# Antibody Fv designs against a Gemmataceae SHSP domain protein

The target is a small heat shock protein (SHSP) domain-containing protein from Gemmataceae, and the sequence may be just one domain of it. Its site combines a short helix with nearby strands and loops.

Target sequence: MTRNRRNPLGVFLHEVTAAGDEFAALCTRLAGQDAPAATFPINVWQDENAVFVEGDLPGVDRATLDVTVTGGDTLTIRAERPAATIAEGTAWLRRERAIGKFSRVLNLSTLVDAEKVEASYVNGVLKVTLPKVAAVKPRTVPIKAE

Starting Fv, heavy (VH) and light (VL) chains: VH: QVQLQESGPGLVAPSQSLSITCTVSGFSLTQSHINWVRQPPGKGLEWLGMIDLFGDTAYNSALKSRLSISKDNSKSQVFLKMNSLHTDDTARYYCARRKLRELDYWGQGTTLTVSS VL: DIVLTQSPASLSASVGETVTITCRASGNINKYVAWYQQKQGKSPQLLVYSASNLADGVPSRFSGSGSGTQYSLKINSLQPEDFGSYYCQHAMGGLLTFGGGTKLEIK

Computed backbone of the complex, before any changes:
């Protein structure tokens, strides 16, 4: 039995996006058409009130950014970096920047309020703030005026 | 279940202003981009503009001087405003959700007639 | 600005036939093309995205293809429910454009 050495509070998140060559090859065979979306670097941290996510997505098309929370505990980030074009009469010597679809799916260990999620994308960095749902306390029942 | 529904005035005189409201449900406006598209009777689709999840806008360059898109995230509403209406602005107006580069869910549309 | 030119503007075909609709871009659009079906009196519905991927629930008799500036939507074995208008679409950044449309009439 291999023990997990991670911080107990820091291991509540699971990366579901595959990064290995073997997994990518399997996904290609099963899908038949599309390559799997590429991964991108993220940091995740939290305090008592919110989960914070910061991801490096330089050069993505801002209008393709998709930040979705499902079930209150699953965060999906998608984006697309368009193919670069180069001037006529020039040639690629090196082309290492990934293009196409990028995706991360994060399983949060706490419930967050999807209605209050905020995001920004500045200088190629996506920042997401996910407020946690209120702690279990005596419920205040809202009176609807409608 | 994802839904979008447009509501507008139906009939407006030339030179007046249009305001159409798109009410969404089944998703949050803090997580999605909303586009506006119109279709004159018997004609094709014309994109008008977009408001992204951050609240920033882009517009069809031919119409930009007359268009304004805004939203209220807490009311799940997106607003299209157009000034200085012409009879050529008679069309069915749609709001649609944009995921990546595609419009995956559309409202039913609301018809605007500009007539003196 | 990218201009999309669809052809033909209209076309008639019989049930069971195969038809192809084309969309030509004024510049390289790198497969950033979607196709929509609009039945009479209804809102458009997404059929194809990224040039060749079928949207959920779209029958396999539909297929998209193309690269560079030339793209096609193919409908094999036409069914009565396939008549209506078809639009190609390109988007880059916040901007989006449609082709002029193709009206498909079933004989």
């Amino acid at each position: 039995m291999t023990r997990n050495r991670r911080n107990p509070l820091g291991v509540f998140l699971h990366e579901v996006t595959a990064a290995g060559d073997e997994f990518a090859a399997l996904c290609t065979r099963l899908a038949g058409q599309d390559a799997p979306a590429a991964t991108f670097p993220i940091n995740v941290w939290q305090d008592e009130n919110a989960v914070f996510v910061e991801g490096d997505l330089p050069g993505v098309d801002r209008a393709t950014l998709d930040v979705t929370v499902t079930g209150g505990d699953t965060l999906t980030i998608r984006a697309e970096r368009p193919a670069a074009t180069i001037a006529e009469g020039t040639a690629w010597l090196r082309r290492e920047r990934a293009i196409g679809k990028f995706s991360r799916v994060l399983n949060l260990s706490t419930l967050v309020d999807a209605e209050k999620v905020e995001a920004s994308y500045v200088n190629g960095v996506l920042k997401v703030t996910l407020p946690k749902v209120a702690a279990v306390k005596p419920r205040t029942v809202p009176i609807k005026a409608e | 279940q994802v839904q979008l529904q447009e509501s507008g005035p139906g009939l407006v005189a030339p030179s007046q202003s249009l305001s159409i409201t798109c009410t969404v449900s089944g998703f949050s406006l803090t997580q999605s981009h909303i586009n506006w598209v119109r279709q004159p009777p018997g004609k094709g689709l014309e994109w008008l503009g977009m408001i992204d999840l951050f609240g920033d806008t882009a517009y069809n360059s031919a119409l930009k001087s007359r268009l304004s898109i805004s939203k209220d995230n807490s009311k799940s509403q997106v607003f299209l405003k157009m000034n200085s209406l012409h009879t050529d602005d008679t069309a069915r107006y749609y709001c649609a959700r944009r995921k990546l580069r595609e419009l995956d869910y559309w409202g039913q549309g609301t018809t605007l007639t500009v007539s003196s | 600005d990218i201009v999309l030119t669809q052809s033909p503007a209209s076309l008639s075909a019989s049930v069971g036939e195969t038809v192809t609709i084309t969309c030509r871009a004024s510049g390289n659009i790198n497969k950033y093309v979607a196709w929509y079906q609009q039945k009479q009196g209804k809102s458009p519905q997404l059929l194809v995205y990224s040039a060749s991927n079928l949207a959920d629930g779209v029958p396999s008799r539909f297929s998209g293809s193309g690269s560079g500036t030339q793209y096609s939507l193919k409908i094999n074995s036409l069914q009565p429910e396939d008549f209506g208008s078809y639009y190609c679409q390109h988007a880059m950044g916040g901007l989006l454009t449609f082709g002029g449309g193709t009206k498909l009439e079933i004989k």

Numbering is sequential along each chain. The site centres on the target's Asp61 to Thr68, flanked by Arg78 to Ala83 and Ala114 to Tyr121. Binder residues are marked heavy or light.

All structures and outcomes here are model predictions, not experimental results. Each design is built on and compared with the reference, the best design so far, which is initially the starting Fv.

## 1. Heavy R101M

Heavy R101M is evaluated for its effect on binding, and the prediction is strongly unfavorable. In the reference, heavy Arg101 in CDR-H3 forms salt bridges with target Asp61 and Glu80 and rests against Thr64. The variant cannot be placed reliably. Methionine keeps a long side chain but has no charge, which suggests that this acidic patch needs a positive partner.

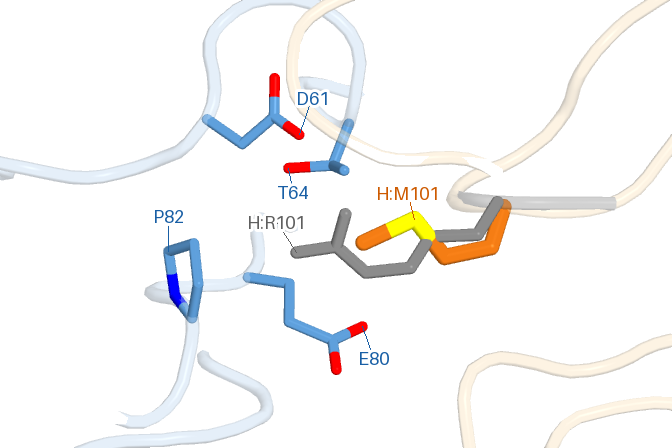
Heavy R101M near target Asp61, Thr64, Glu80 and Pro82, with the old side chain gray, the new one orange and the target's residues blue. Each close-up shows one of several predicted models, with close polar atoms joined by dashes; the text follows the consensus of the predictions, so the two can differ.

## 2. Heavy T30A

With heavy T30A, the binder is predicted to bind about as strongly as the reference. Heavy Thr30 in CDR-H1 hydrogen-bonds to the backbone of target Val117, whereas alanine has no hydroxyl and only grazes Glu115 and Val117. That bond appears dispensable. The reference stays.

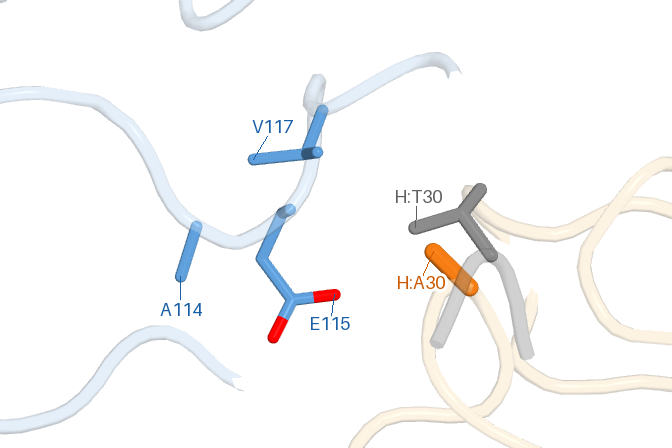
Heavy T30A beside target Ala114, Glu115 and Val117.

## 3. Heavy D52G, heavy F54P, light Y49I

The complex with heavy D52G, heavy F54P and light Y49I is predicted to be far less tight than the reference. In CDR-H2, heavy Asp52 pairs with target Arg62, while heavy Phe54 lies against Arg62, Leu65, Ala119 to Tyr121 and Leu126. Light Tyr49, in the framework, has no steady target contact. No dependable pose emerges. Losing the charge and the aromatic ring is a likely cause, though their effects are not separated.

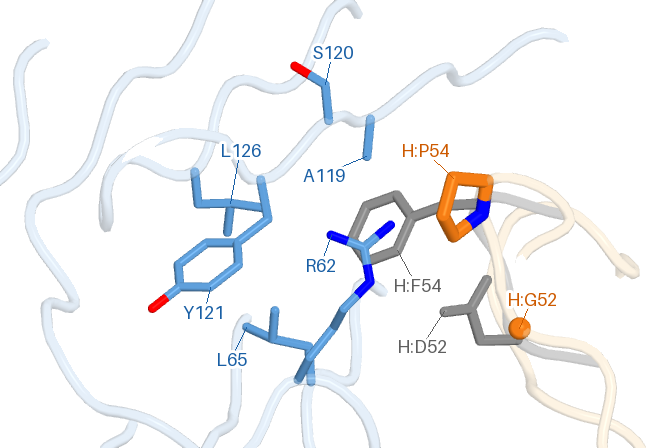
Heavy F54P and D52G laid onto the earlier design's pose, with target Arg62, Leu65, Ala119, Ser120, Tyr121 and Leu126.

## 4. Heavy K99R, heavy L100A, light G94R

Relative to the reference, heavy K99R, heavy L100A and light G94R leave the predicted association about the same. In CDR-H3, heavy Arg99 keeps the lysine's salt bridge to target Asp66 and adds packing there, still close to the like-charged Arg78. Heavy Ala100 gives up most of the leucine's contact with target Thr64. Light Arg94 in CDR-L3 brings positive charge near target Arg62, and heavy Met50 loses contact with Ala63. Gains and losses may cancel, and none of the replacements is kept.

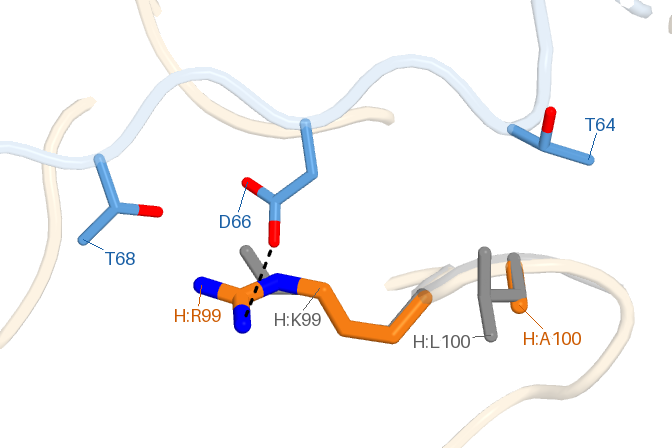
Heavy K99R and L100A with target Thr64, Asp66 and Thr68, the old binder laid onto the new pose.

## 5. Heavy D52N

With heavy D52N in place, the model expects far worse binding. The variant has no trustworthy pose. Asparagine is nearly the size of aspartate but cannot form its salt bridge to target Arg62, so this lone replacement points to the negative charge as the important feature.

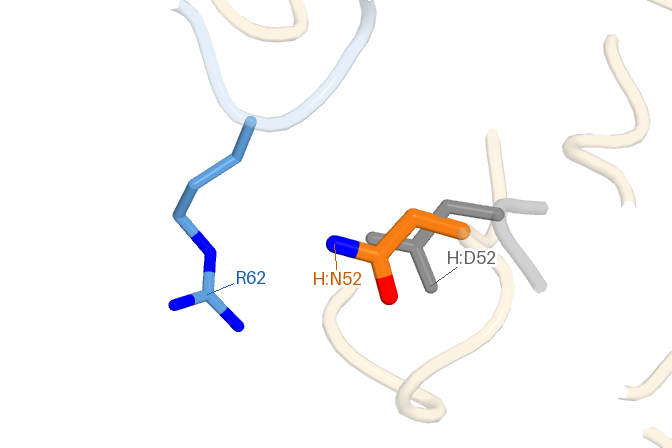
Heavy D52N next to target Arg62.

## 6. Heavy L53M, light Y32R

Heavy L53M and light Y32R are evaluated together, and the predicted effect is neutral. Heavy Met53 in CDR-H2 settles against target Leu65 and Val67, where leucine only brushes Leu65 and Ala119. In CDR-L1, light Arg32 trades the tyrosine's contact with target Pro82 and backbone hydrogen bond to Ala83 for a salt bridge with Glu80. Heavy Gln31 also loses contact with target Thr68. The exchange seems even, and the reference stays.

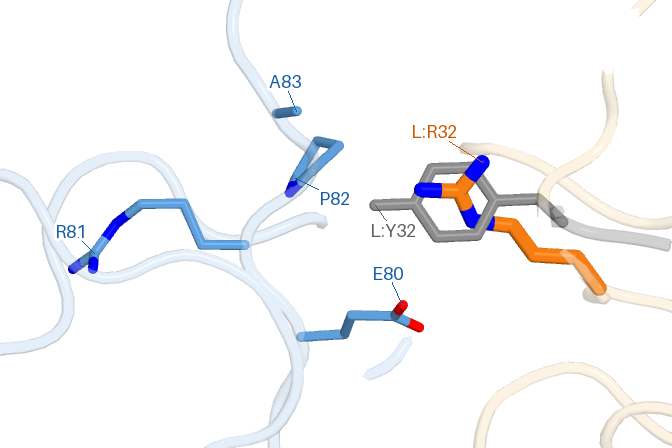
Light Y32R beside target Glu80, Arg81, Pro82 and Ala83.

## 7. Light Y32P

With light Y32P, the binder is predicted to bind far more weakly than the reference. No reliable complex is modelled. Tyrosine reaches target Pro82 and Ala83, and arginine reaches Glu80 in design 6. Proline probably reaches none of these, and its constrained backbone may also distort CDR-L1.

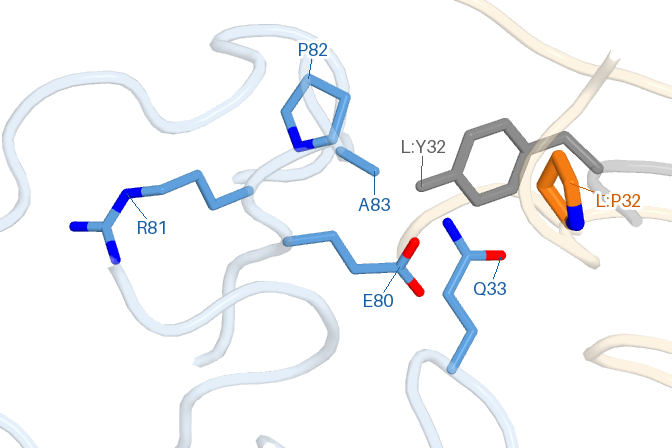
Light Y32P with target Gln33 and Glu80 to Ala83.

## 8. Heavy T30S, light G94Y

The complex with heavy T30S and light G94Y is predicted to be tighter than the reference. Heavy Ser30 preserves the hydrogen bond to the backbone of target Val117. Light Gly94 hardly meets target Ala63, whereas tyrosine lies against Arg62 and Ala63 and hydrogen-bonds to Arg62. Heavy Leu53 also gains contact with target Val67. A neutral ring with a hydroxyl plausibly suits this helix, although neither replacement is tested alone. This design becomes the reference.

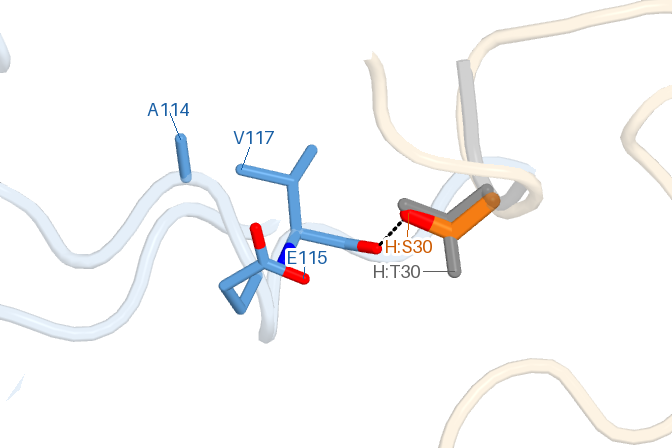
Heavy T30S near target Ala114, Glu115 and Val117.

## 9. Heavy S28G, S30N and L53D

Relative to the reference, heavy S28G, S30N and L53D greatly weaken the predicted association. Beforehand, heavy Ser28 in CDR-H1 skims target Ala114 and Glu115, heavy Ser30 bonds to the Val117 backbone, and heavy Leu53 contacts Val67. The variant's placement is uncertain. An aspartate against nonpolar valine could be costly, but the other replacements may contribute.

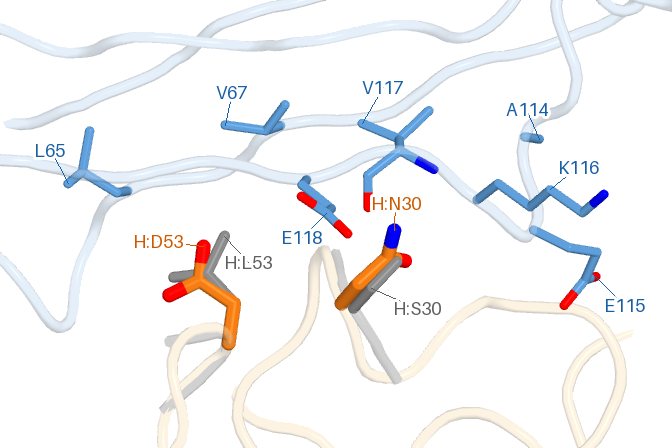
Heavy L53D and S30N laid onto the earlier design's pose, with target Leu65, Val67 and Ala114 to Glu118.

## 10. Heavy L100M

With heavy L100M in place, the model expects better binding. Methionine keeps the leucine's contact with target Thr64 and extends to Glu80 and Lys101. Heavy Lys99 also no longer sits close to the like-charged target Arg78. The longer, flexible side chain probably fits this surface better. This design becomes the reference.

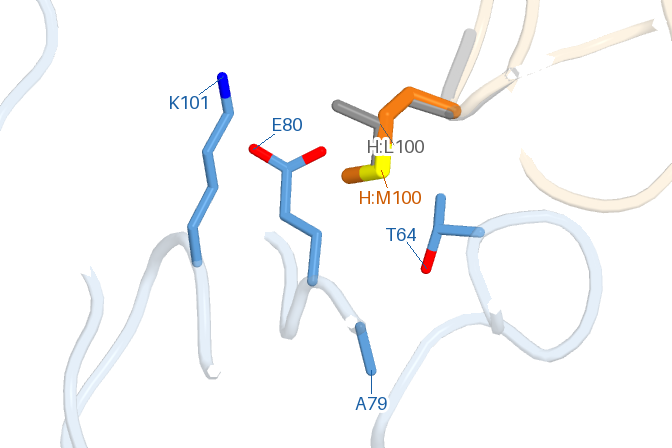
Heavy L100M among target Thr64, Ala79, Glu80 and Lys101.

## 11. Heavy D52N, light G93N, light Y94S

Heavy D52N, light G93N and light Y94S are evaluated together, and the predicted effect on binding is strongly unfavorable. Heavy Asn52 loses the salt bridge and only grazes target Arg62. Light Ser94 loses the tyrosine's hydrogen bond to Arg62 and most of its contact with Ala63. Light Asn93 in CDR-L3 keeps its backbone bond to target Asp61 and adds packing there. Given design 5, D52N could explain the decline by itself. The reference stays.

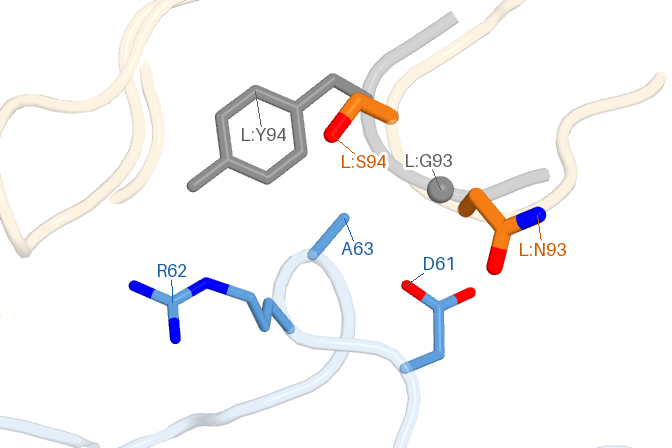
Light G93N and Y94S beside target Asp61, Arg62 and Ala63.

## 12. Heavy L53P and F54Y

With heavy L53P and F54Y, the binder is predicted to bind far more weakly than the reference. The original pair covers target Val67 and the largely nonpolar patch around Leu65, Ala119 and Tyr121. The variant gives no credible pose. Proline may bend CDR-H2, or the added hydroxyl may fit the patch poorly, and this design cannot distinguish the two.

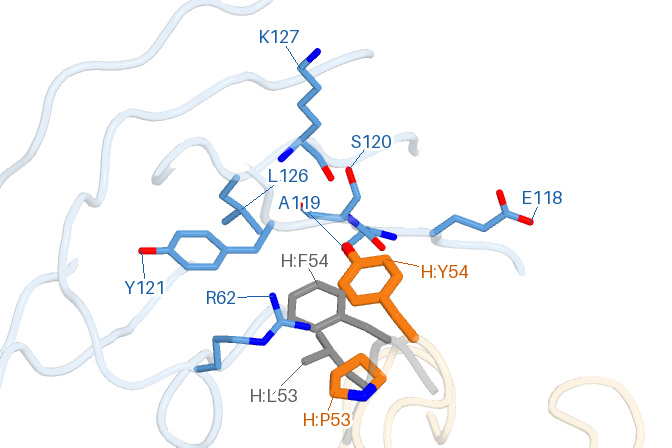
Heavy F54Y and L53P laid onto the earlier design's pose, with target Arg62, Glu118 to Tyr121, Leu126 and Lys127.

## 13. Heavy Q31I and L53M

The complex with heavy Q31I and L53M is predicted to be about as tight as the reference. Heavy Gln31 in CDR-H1 contacts target Val67 and Thr68 and hydrogen-bonds to the backbones of Val69 and Ala114. Isoleucine instead offers nonpolar contact with Val67, Val117 and Glu118. Heavy Met53 meets target Leu65 in place of Val67.

Elsewhere, heavy Ser28 gains bonds to the target's Glu115 and Val117 backbones, while heavy Met100 loses target Lys101 and light Met92 loses Pro82. These shifts seem to balance, and the reference stays.

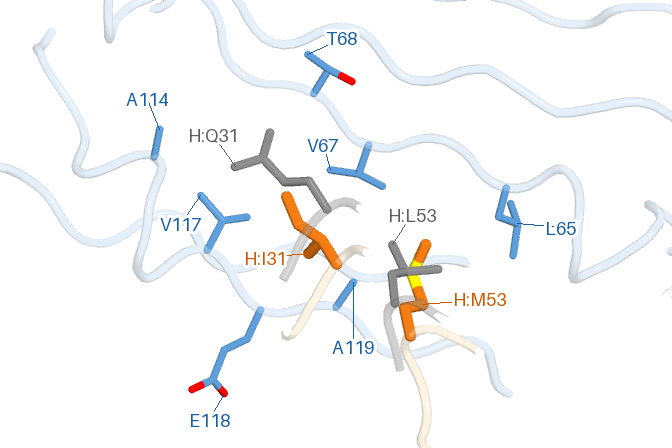
Heavy Q31I and L53M with target Leu65, Val67, Thr68, Ala114 and Val117 to Ala119.

## 14. Heavy S28K, heavy D56G, light G93P

Relative to the reference, heavy S28K, heavy D56G and light G93P sharply weaken the predicted association. The variant cannot be positioned with confidence. Glycine removes the salt bridge from heavy Asp56 in CDR-H2 to target Arg62. Proline lacks a backbone NH and may disturb the bond from light Gly93 to target Asp61. Heavy Ser28 has only marginal contacts to lose. The blame cannot be assigned to one replacement.

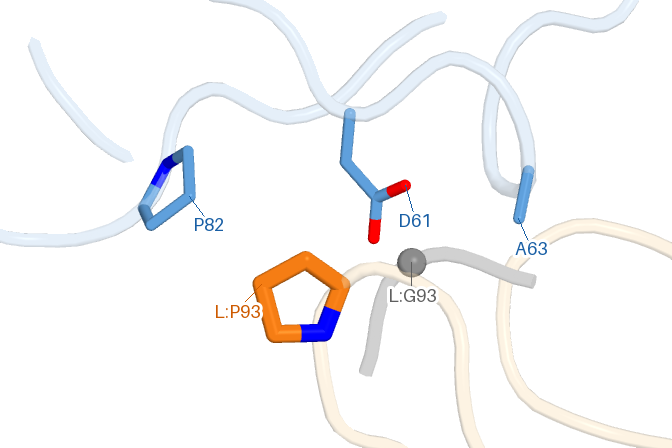
Light G93P near target Asp61, Ala63 and Pro82.

## 15. Heavy S30T, H33Y and R101Q

With heavy S30T, H33Y and R101Q in place, the model expects far worse binding. No convincing pose is found. Heavy Thr30 merely restores the starting residue. Heavy His33 in CDR-H1 hydrogen-bonds to the backbones of target Ala63 and Leu65, where a larger tyrosine may not fit. Glutamine removes the charge that heavy Arg101 presents to target Asp61 and Glu80. As design 1 suggests, that loss could suffice, so the effect of H33Y remains open.

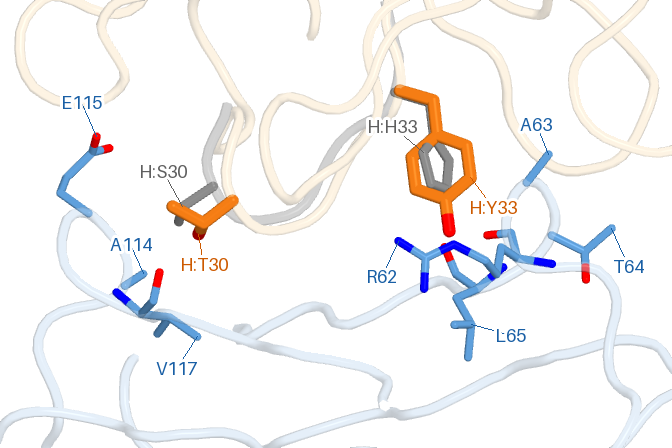
Heavy H33Y and S30T laid onto the earlier design's pose, with target Arg62 to Leu65, Ala114, Glu115 and Val117.

## 16. Light G93S

Light G93S is evaluated for its effect on binding, and the prediction is neutral. Serine keeps the glycine's hydrogen bond to target Asp61. That bond comes from the binder's backbone, which probably explains why a small side chain changes little. The reference stays.

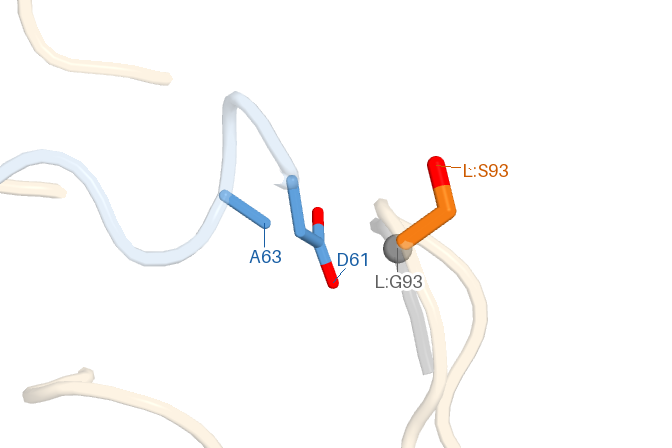
Light G93S beside target Asp61 and Ala63.

## 17. Heavy S30R, heavy Q31L, light N30T

With heavy S30R, heavy Q31L and light N30T, the binder is predicted to bind more strongly than the reference. Heavy Arg30 exchanges the bond to the target's Val117 backbone for packing and a salt bridge with Glu118. Heavy Leu31 gives up the glutamine's hydrogen bonds and lies against target Val67 and Val117, while heavy Leu53 loses its Val67 contact. In CDR-L1, light Asn30 only skims target Thr85, and threonine makes no steady contact.

The new charge pair and nonpolar fit plausibly account for the gain, but no replacement is isolated. This design becomes the reference.

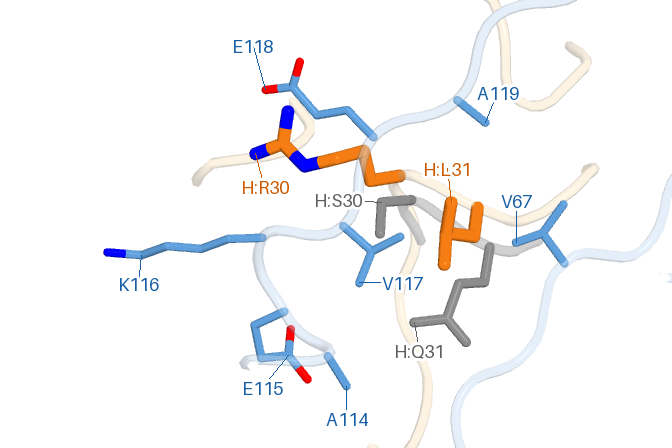
Heavy Q31L and S30R with target Val67 and Ala114 to Ala119.

## The best design

Design 17 is the best overall, with a confidently modelled interface and far better predicted binding than the start. It carries heavy T30R, Q31L and L100M, and light N30T and G94Y.

Final sequence: VH: QVQLQESGPGLVAPSQSLSITCTVSGFSLRLSHINWVRQPPGKGLEWLGMIDLFGDTAYNSALKSRLSISKDNSKSQVFLKMNSLHTDDTARYYCARRKMRELDYWGQGTTLTVSS VL: DIVLTQSPASLSASVGETVTITCRASGNITKYVAWYQQKQGKSPQLLVYSASNLADGVPSRFSGSGSGTQYSLKINSLQPEDFGSYYCQHAMGYLLTFGGGTKLEIK

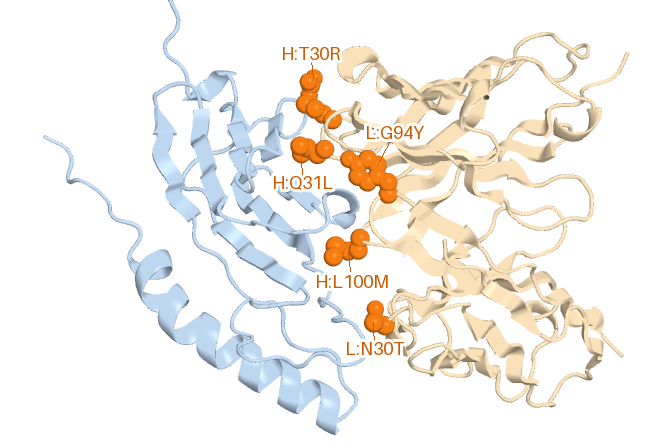
The whole final complex, with the target pale blue, the binder pale orange and side chains that differ from the start as orange spheres.

## What this target wants

The predictions favor complementary charges around the target's short helix. Heavy Asp52 and Asp56 meet target Arg62, heavy Arg101 meets Asp61 and Glu80, and heavy Lys99 meets Asp66. The evidence is clearest for heavy Asp52 and Arg101, each of which is replaced alone.

Around these charges, the favored design has heavy Phe54 on the target's Leu65 and Tyr121 patch, heavy His33 bonding to the Ala63 and Leu65 backbones, and flexible heavy Met100 against Thr64. Light Tyr94 supplies a ring and hydroxyl at target Ala63 and Arg62, and light Tyr32 now hydrogen-bonds to Glu80. At the edge, the predictions favor positive heavy Arg30 by target Glu118 together with nonpolar heavy Leu31 by Val67 and Val117. Light position 93 accepts glycine or serine.

The predictions argue against neutralizing heavy Asp52 or Arg101 and against proline at light position 32. With less certainty, because those replacements come in combination, they also disfavor losing heavy Asp56, placing an acid at heavy position 53, and putting proline into the contact positions of CDR-H2 or CDR-L3.